# Reshaping a minibinder for HPr

The binder covers a mostly helical surface of the phosphocarrier protein HPr from Micrococcales, where a hydrophobic patch lies beside positively charged arginine and lysine side chains.

Target sequence: MLERRVTVAIAEGLHARPAAMFAKLAGEQSAKVTIGKVGGEQVATDSILGVMTLGAGFGDVVLLQADDEGAAEALAVLAEYLATED

Starting binder, 67 residues: MKKKNDSEAEELRELLRIVRKDEKEYREIVRKSSDGDGSSKRIIKLLNELRELYDELKDELDRLSKK

Predicted starting complex, target first:
């Protein structure tokens, strides 16, 4: 299992629109990725509402996990999205 | 001029599909949980925000598709 810790750089955090974009990007990956706050429960990244329920805001650290084939690529893509300002 | 809007419109259509699917699935889950506790109220609020996003994206797509 691979994992990545990412600090959310999206100013508005993972609310409706950023969460929807993130979930769309996650669904395009071949590996299944989960996301959660550090110390919290992991949820599926291809669910918009699931991602929204995290309450991950700007500056929060989240944990991405994947262990399927393509996990390294999926983690890199999603991590970069979360870490990109604006 | 270039049709950069065609690529953006394609992205919006995909996004609209995902938003509608996710909303429908979670609305059914909320209906089944029925107790009306604080978690349900919070989820319903998020579903309303998701519906608002759907409407905004639909308007954006309509504007990009018009001549």
């Amino acid at each position: 299992m691979l994992e990545r810790r990412v600090t959310v750089a999206i100013a508005e955090g993972l609310h409706a629109r950023p969460a929807a974009m993130f979930a769309k990007l996650a669904g395009e990956q071949s590996a299944k990725v989960t996301i959660g706050k550090v110390g919290g429960e992991q949820v599926a990244t291809d669910s918009i509402l699931g991602v929204m329920t995290l309450g991950a805001g700007f500056g929060d650290v989240v944990l991405l996990q994947a262990d399927d084939e393509g996990a390294a690529e999926a983690l890199a893509v999603l991590a970069e999205y979360l870490a990109t300002e604006d | 001029m270039k049709k950069k809007n065609d690529s953006e419109a394609e992205e919006l259509r995909e996004l609209l599909r995902i938003v509608r699917k996710d909303e429908k699935e979670y609305r059914e889950i909320v209906r089944k949980s029925s107790d009306g506790d604080g978690s349900s109220k919070r989820i319903i609020k998020l579903l309303n925000e998701l519906r608002e996003l759907y409407d905004e994206l639909k308007d954006e797509l309509d504007r990009l598709s018009k001549k």

All structures and binding effects described here are computed predictions, not measurements. Each mutant is compared with the baseline, the best design so far. Target residues carry the label HPr; all others belong to the binder.

## Mutant 1

What happens with tyrosine in place of Leu12, histidine in place of Arg42, asparagine in place of Leu46 and tryptophan in place of Glu60?

The mutant is predicted to bind much more weakly and is dropped. In the baseline's second helix, Leu46 rests against HPr Leu49, Met52 and Thr53, while Glu60 pairs with HPr Arg17. The new complex cannot be modelled reliably, but losing both hydrophobic packing and a salt bridge could be costly.

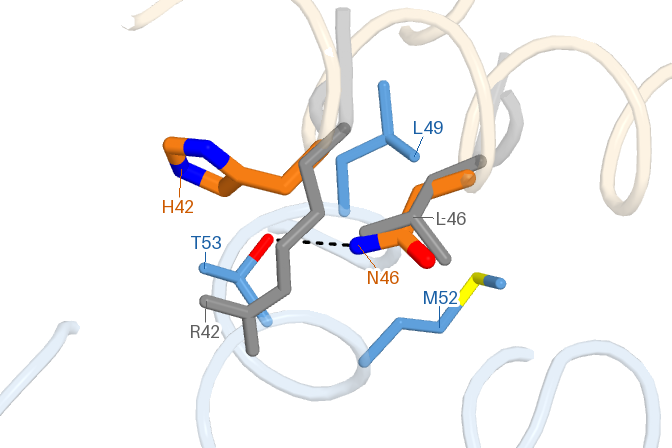
Asparagine replaces Leu46 and histidine replaces Arg42 near HPr Leu49, Met52 and Thr53, with old side chains gray, new ones orange and target residues blue. Throughout, dashed lines are the polar contacts of just the one model drawn; the text counts only contacts that most of the models share.

## Mutant 2

How does the binder fare with threonine in place of Asp22, methionine in place of Leu46, tryptophan in place of Glu49 and glutamine in place of Glu56?

These mutations are expected to reduce affinity sharply, so the baseline stays. Asp22, on the first helix, hydrogen-bonds to HPr Ser47 and the backbone of HPr Ile48 and Leu49. Neutral threonine may not sustain that network, though the mutant's position is uncertain.

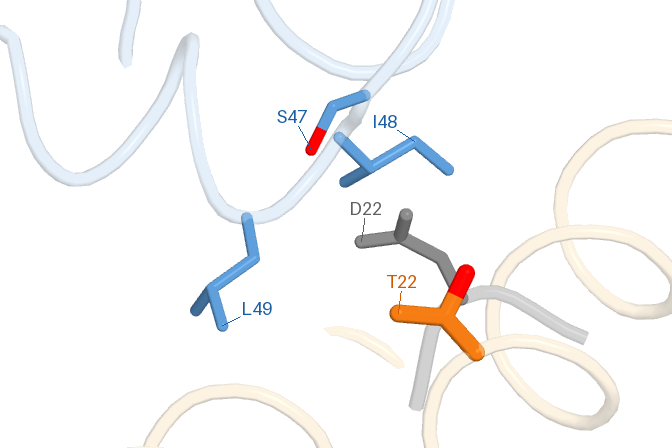
Threonine replaces Asp22 beside HPr Ser47, Ile48 and Leu49.

## Mutant 3

What about tyrosine in place of Ile18, threonine in place of Tyr26, methionine in place of Glu49 and aspartate in place of Glu60?

Much weaker binding is predicted, and none is kept. No dependable structure emerges. Shorter side chains may fail to reach HPr Leu49 from position 26 and HPr Arg17 from position 60.

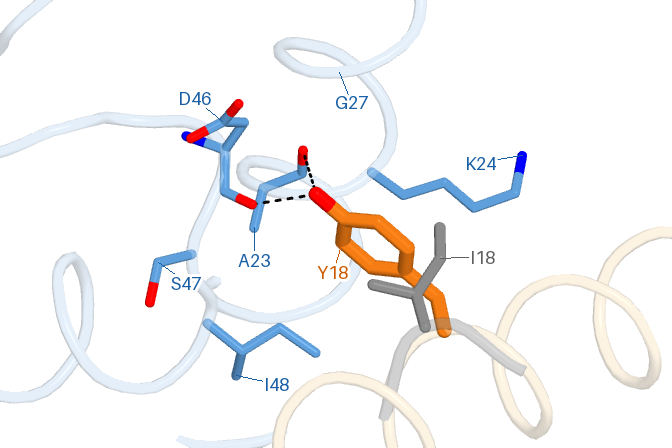
Tyrosine replaces Ile18 near HPr Lys24 and Ile48.

## Mutant 4

What follows from methionine in place of both Arg42 and Glu56, serine in place of Glu49 and isoleucine in place of Leu53?

The set is predicted to impair binding severely and is discarded. Leu53 lies against HPr Ala16 and Arg17. Isoleucine branches closer to the backbone and may fit poorly there, but no reliable model shows this.

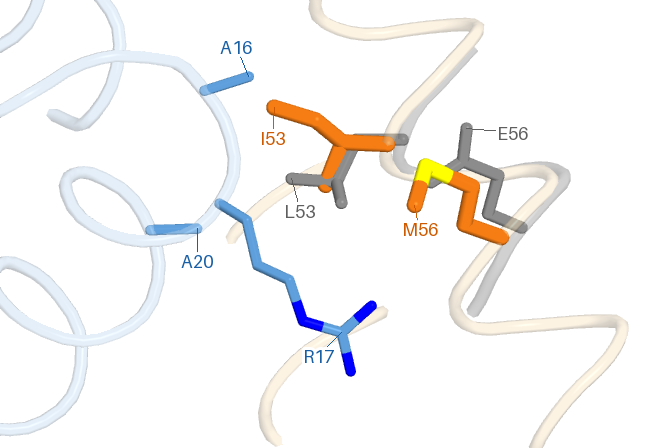
Isoleucine replaces Leu53 and methionine replaces Glu56 near HPr Ala16 and Arg17, overlaid on the baseline's pose.

## Mutant 5

What comes of valine in place of Tyr26, methionine in place of Ile43, tryptophan in place of Leu50 and tyrosine in place of Leu57?

Expected affinity falls steeply, leaving the baseline unchanged. Tyr26, Ile43 and Leu50 cover HPr Ile48 and Leu49. The new arrangement is unclear; tryptophan might crowd this patch while valine leaves part of it bare.

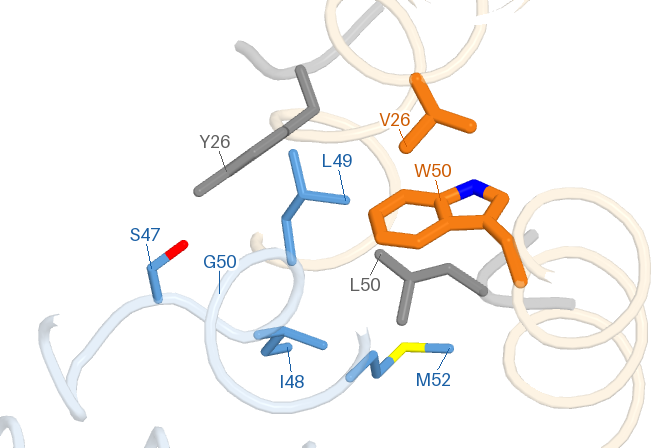
Tryptophan replaces Leu50 and valine replaces Tyr26 around HPr Ile48, Leu49 and Met52.

## Mutant 6

How does binding respond to tryptophan in place of Ile18, tyrosine in place of Asp22, aspartate in place of Tyr26 and phenylalanine in place of Leu47?

This mutant is predicted to bind more weakly and is set aside. Trp18 adds contacts with HPr Ala23 and Gly27, but Tyr22 trades aspartate's network for a hydrogen bond to the backbone of HPr Asp46, and Phe47 only grazes HPr Leu49. The losses probably outweigh the gains.

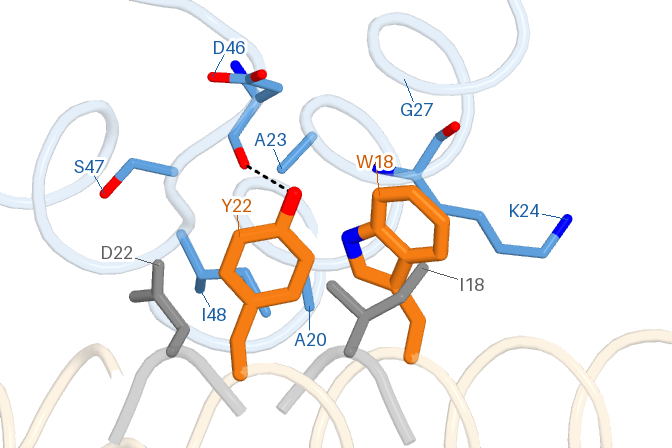
Tryptophan replaces Ile18 and tyrosine replaces Asp22 near HPr Lys24, Asp46 and Ile48.

## Mutant 7

What do methionine in place of Ile18 and isoleucine in place of Val19 do?

They are expected to enhance affinity, and both enter the baseline. Met18 still meets HPr Lys24 and Ile48 and also reaches HPr Ala23, whereas Ile19 largely loses contact with HPr Ile48. Elsewhere, Glu11 gains contact with HPr Lys24, and Leu50 with HPr Leu49. Methionine's flexibility may help, though neither mutation is tested alone.

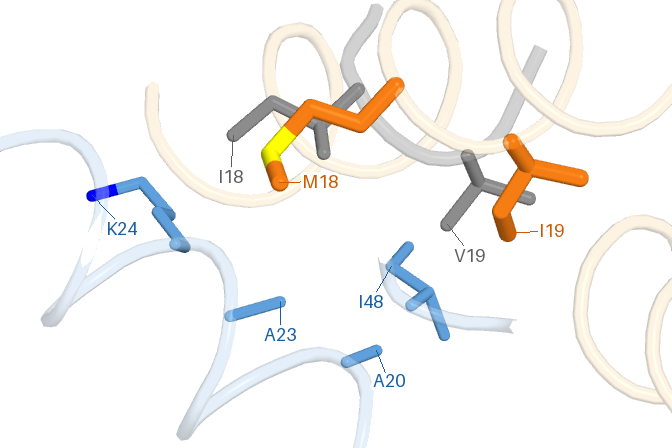
Methionine replaces Ile18 and isoleucine replaces Val19 near HPr Ala23, Lys24 and Ile48.

## Mutant 8

What happens with aspartate in place of Glu11, threonine in place of Glu14, phenylalanine in place of Tyr26 and arginine in place of Ser39?

The mutant is predicted to bind more tightly and becomes the baseline. Asp11 forms a salt bridge with HPr Lys24, a plausible benefit despite the nearby negative charge of HPr Glu28. Thr14 and Phe26 preserve contacts with HPr Lys24 and Leu49, respectively; Arg39 makes no lasting contact.

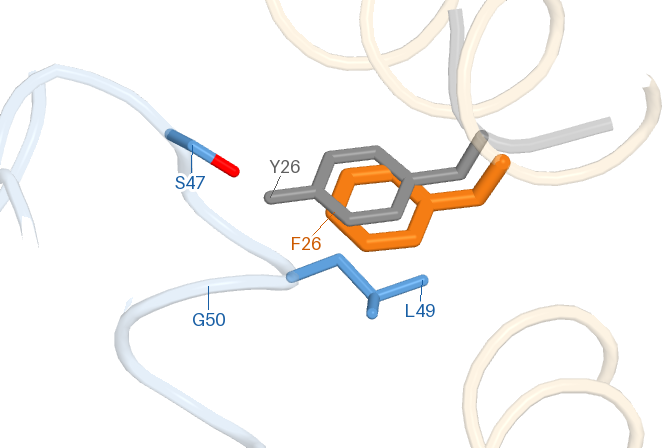
Phenylalanine replaces Tyr26 beside HPr Ser47 and Leu49.

## Mutant 9

What about threonine in place of Lys3, alanine in place of Asp37, aspartate in place of Glu49 and isoleucine in place of Glu52?

Together they are predicted to impair binding and are dropped. None of these positions touches HPr much, but Glu56 loses its salt bridge with HPr Arg17, suggesting an indirect effect.

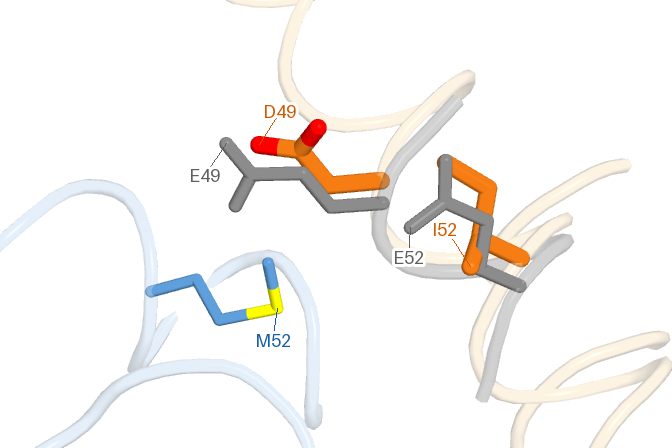
Aspartate replaces Glu49 and isoleucine replaces Glu52, shown with HPr Met52.

## Mutant 10

What results from glutamate in place of Asp22, valine in place of Glu49, isoleucine in place of Leu53 and tryptophan in place of Glu60?

A large reduction in affinity is expected, so the baseline holds. Without a trustworthy model, the reasons are tentative: glutamate may be too long for Asp22's hydrogen bonds, and tryptophan cannot form a salt bridge with HPr Arg17.

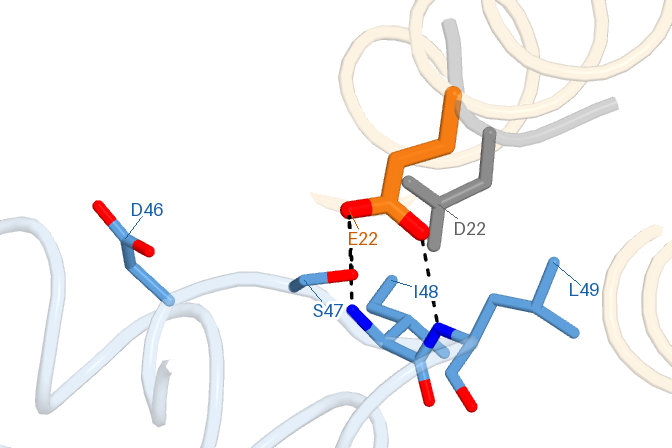
Glutamate replaces Asp22 beside HPr Ser47, Ile48 and Leu49.

## Mutant 11

How do tyrosine in place of Leu15 and isoleucine in place of Leu53 affect binding?

They are predicted to impair it greatly, and neither is kept. Tyr15 retains contact with HPr Ala20 and Lys24 and adds HPr Met21, but Ile53 loses HPr Arg17. Mutants 4 and 10 also carry Ile53, which makes it a suspect without isolating it.

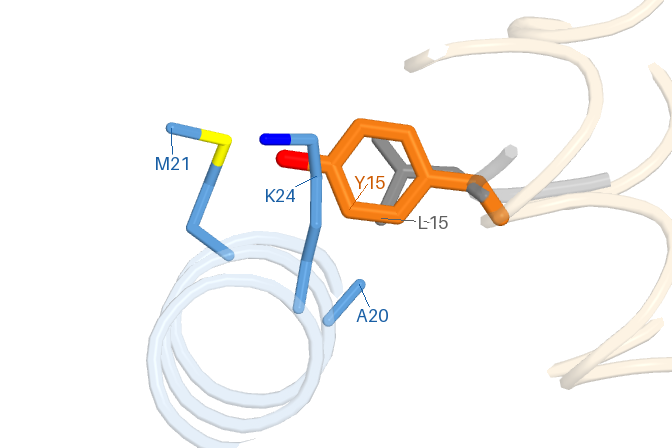
Tyrosine replaces Leu15 against HPr Ala20, Met21 and Lys24.

## Mutant 12

What comes of tyrosine in place of Phe26 and aspartate in place of Glu52?

Predicted affinity is essentially unchanged, and the baseline stays. Either ring rests on HPr Leu49, so the hydroxyl seems dispensable. Binder position 52 remains off the interface.

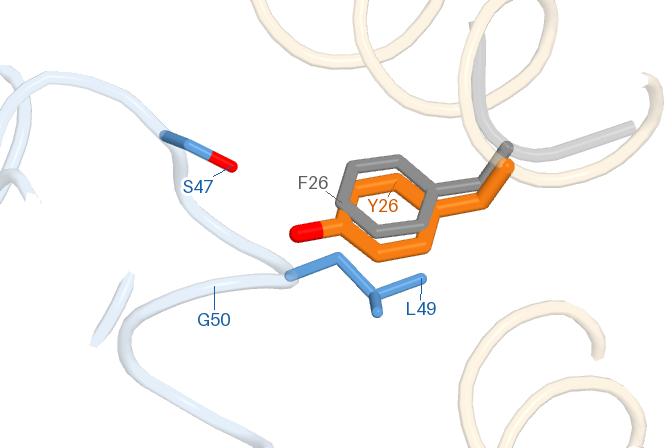
Tyrosine replaces Phe26 beside HPr Ser47 and Leu49.

## Mutant 13

What do lysine in place of Leu15 and proline in place of Gly38 do?

The pair is predicted to improve binding and is carried forward. Lys15 touches HPr Met21 as well as HPr Ala20 and Lys24, presumably through its long hydrocarbon stem. Pro38 has no stable contact but might stiffen the start of the second helix.

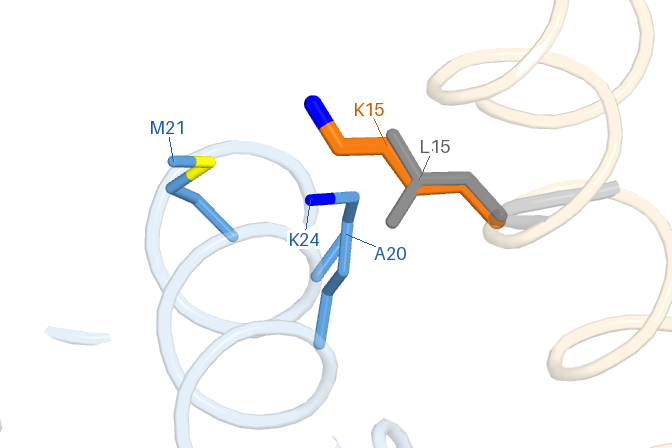
Lysine replaces Leu15 against HPr Ala20, Met21 and Lys24.

## Mutant 14

What follows from glycine in place of Arg27, leucine in place of Arg42, lysine in place of Asp55 and glutamine in place of Lys67?

Tighter binding is predicted, and all four join the baseline. Arg42's hydrogen bond to the backbone of HPr Thr53 disappears, while Glu49 settles against HPr Met52. None of the new side chains consistently touches HPr, so the contacts leave the gain largely unexplained.

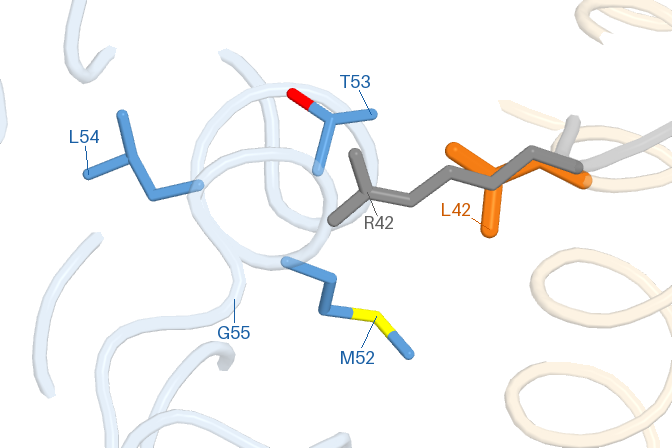
Leucine replaces Arg42 near HPr Met52 and Thr53.

## Mutant 15

How does the binder fare with alanine in place of Asp11, isoleucine in place of Met18, tyrosine in place of Ile43 and methionine in place of Leu46?

It is predicted to bind far more weakly, so the mutations are discarded. Its placement is unreliable, but alanine cannot keep the salt bridge to HPr Lys24, and Tyr43 and Met46 may disturb packing around HPr Leu49.

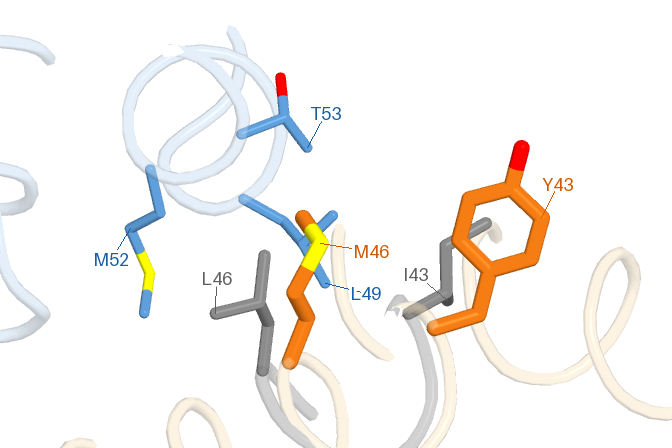
Methionine replaces Leu46 and tyrosine replaces Ile43 near HPr Leu49, Met52 and Thr53, overlaid on the baseline's pose.

## Mutant 16

What happens with phenylalanine in place of both Met18 and Leu53?

The rings are expected to reduce affinity and are not kept. Phe53 adds contact with HPr Ala20, but positions 14 and 18 both lose HPr Lys24, which may matter more.

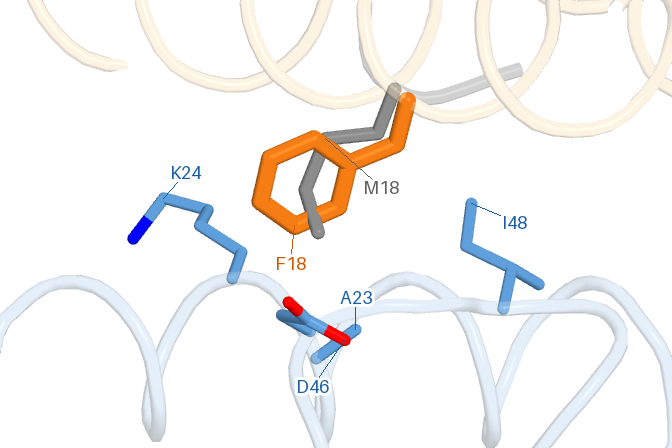
Phenylalanine replaces Met18 near HPr Ala23, Lys24 and Ile48.

## What HPr wants from a binder

Mutant 14 is the best design overall and is predicted to bind far more tightly than the start. It also carries the mutations of mutants 7, 8 and 13.

Final sequence: MKKKNDSEAEDLRTKLRMIRKDEKEFGEIVRKSSDGDPRSKLIIKLLNELRELYKELKDELDRLSKQ

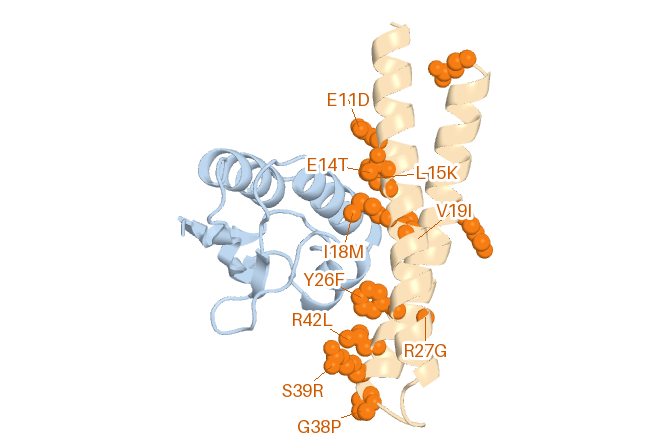
The final complex shows HPr in pale blue and the binder in pale orange, with side chains changed from the start as orange spheres.

The predictions favor a hydrophobic center, with an aromatic ring at position 26 and leucines at 46, 47 and 50 covering HPr Ile48, Leu49 and Met52. Beside it, Asp22 hydrogen-bonds to HPr Ser47 and the adjoining backbone. Long, flexible Lys15 and Met18 suit the surface around HPr Lys24, and Leu53 fits against HPr Ala16 and Arg17. Acidic residues meet the positive charges: Asp11 pairs with HPr Lys24, and Glu56 and Glu60 with HPr Arg17.

The predictions argue against replacing Asp22, Leu46, Leu53 or Glu60, and against aromatic rings at position 18. Because every mutant combines mutations, these preferences are inferred from patterns across the series.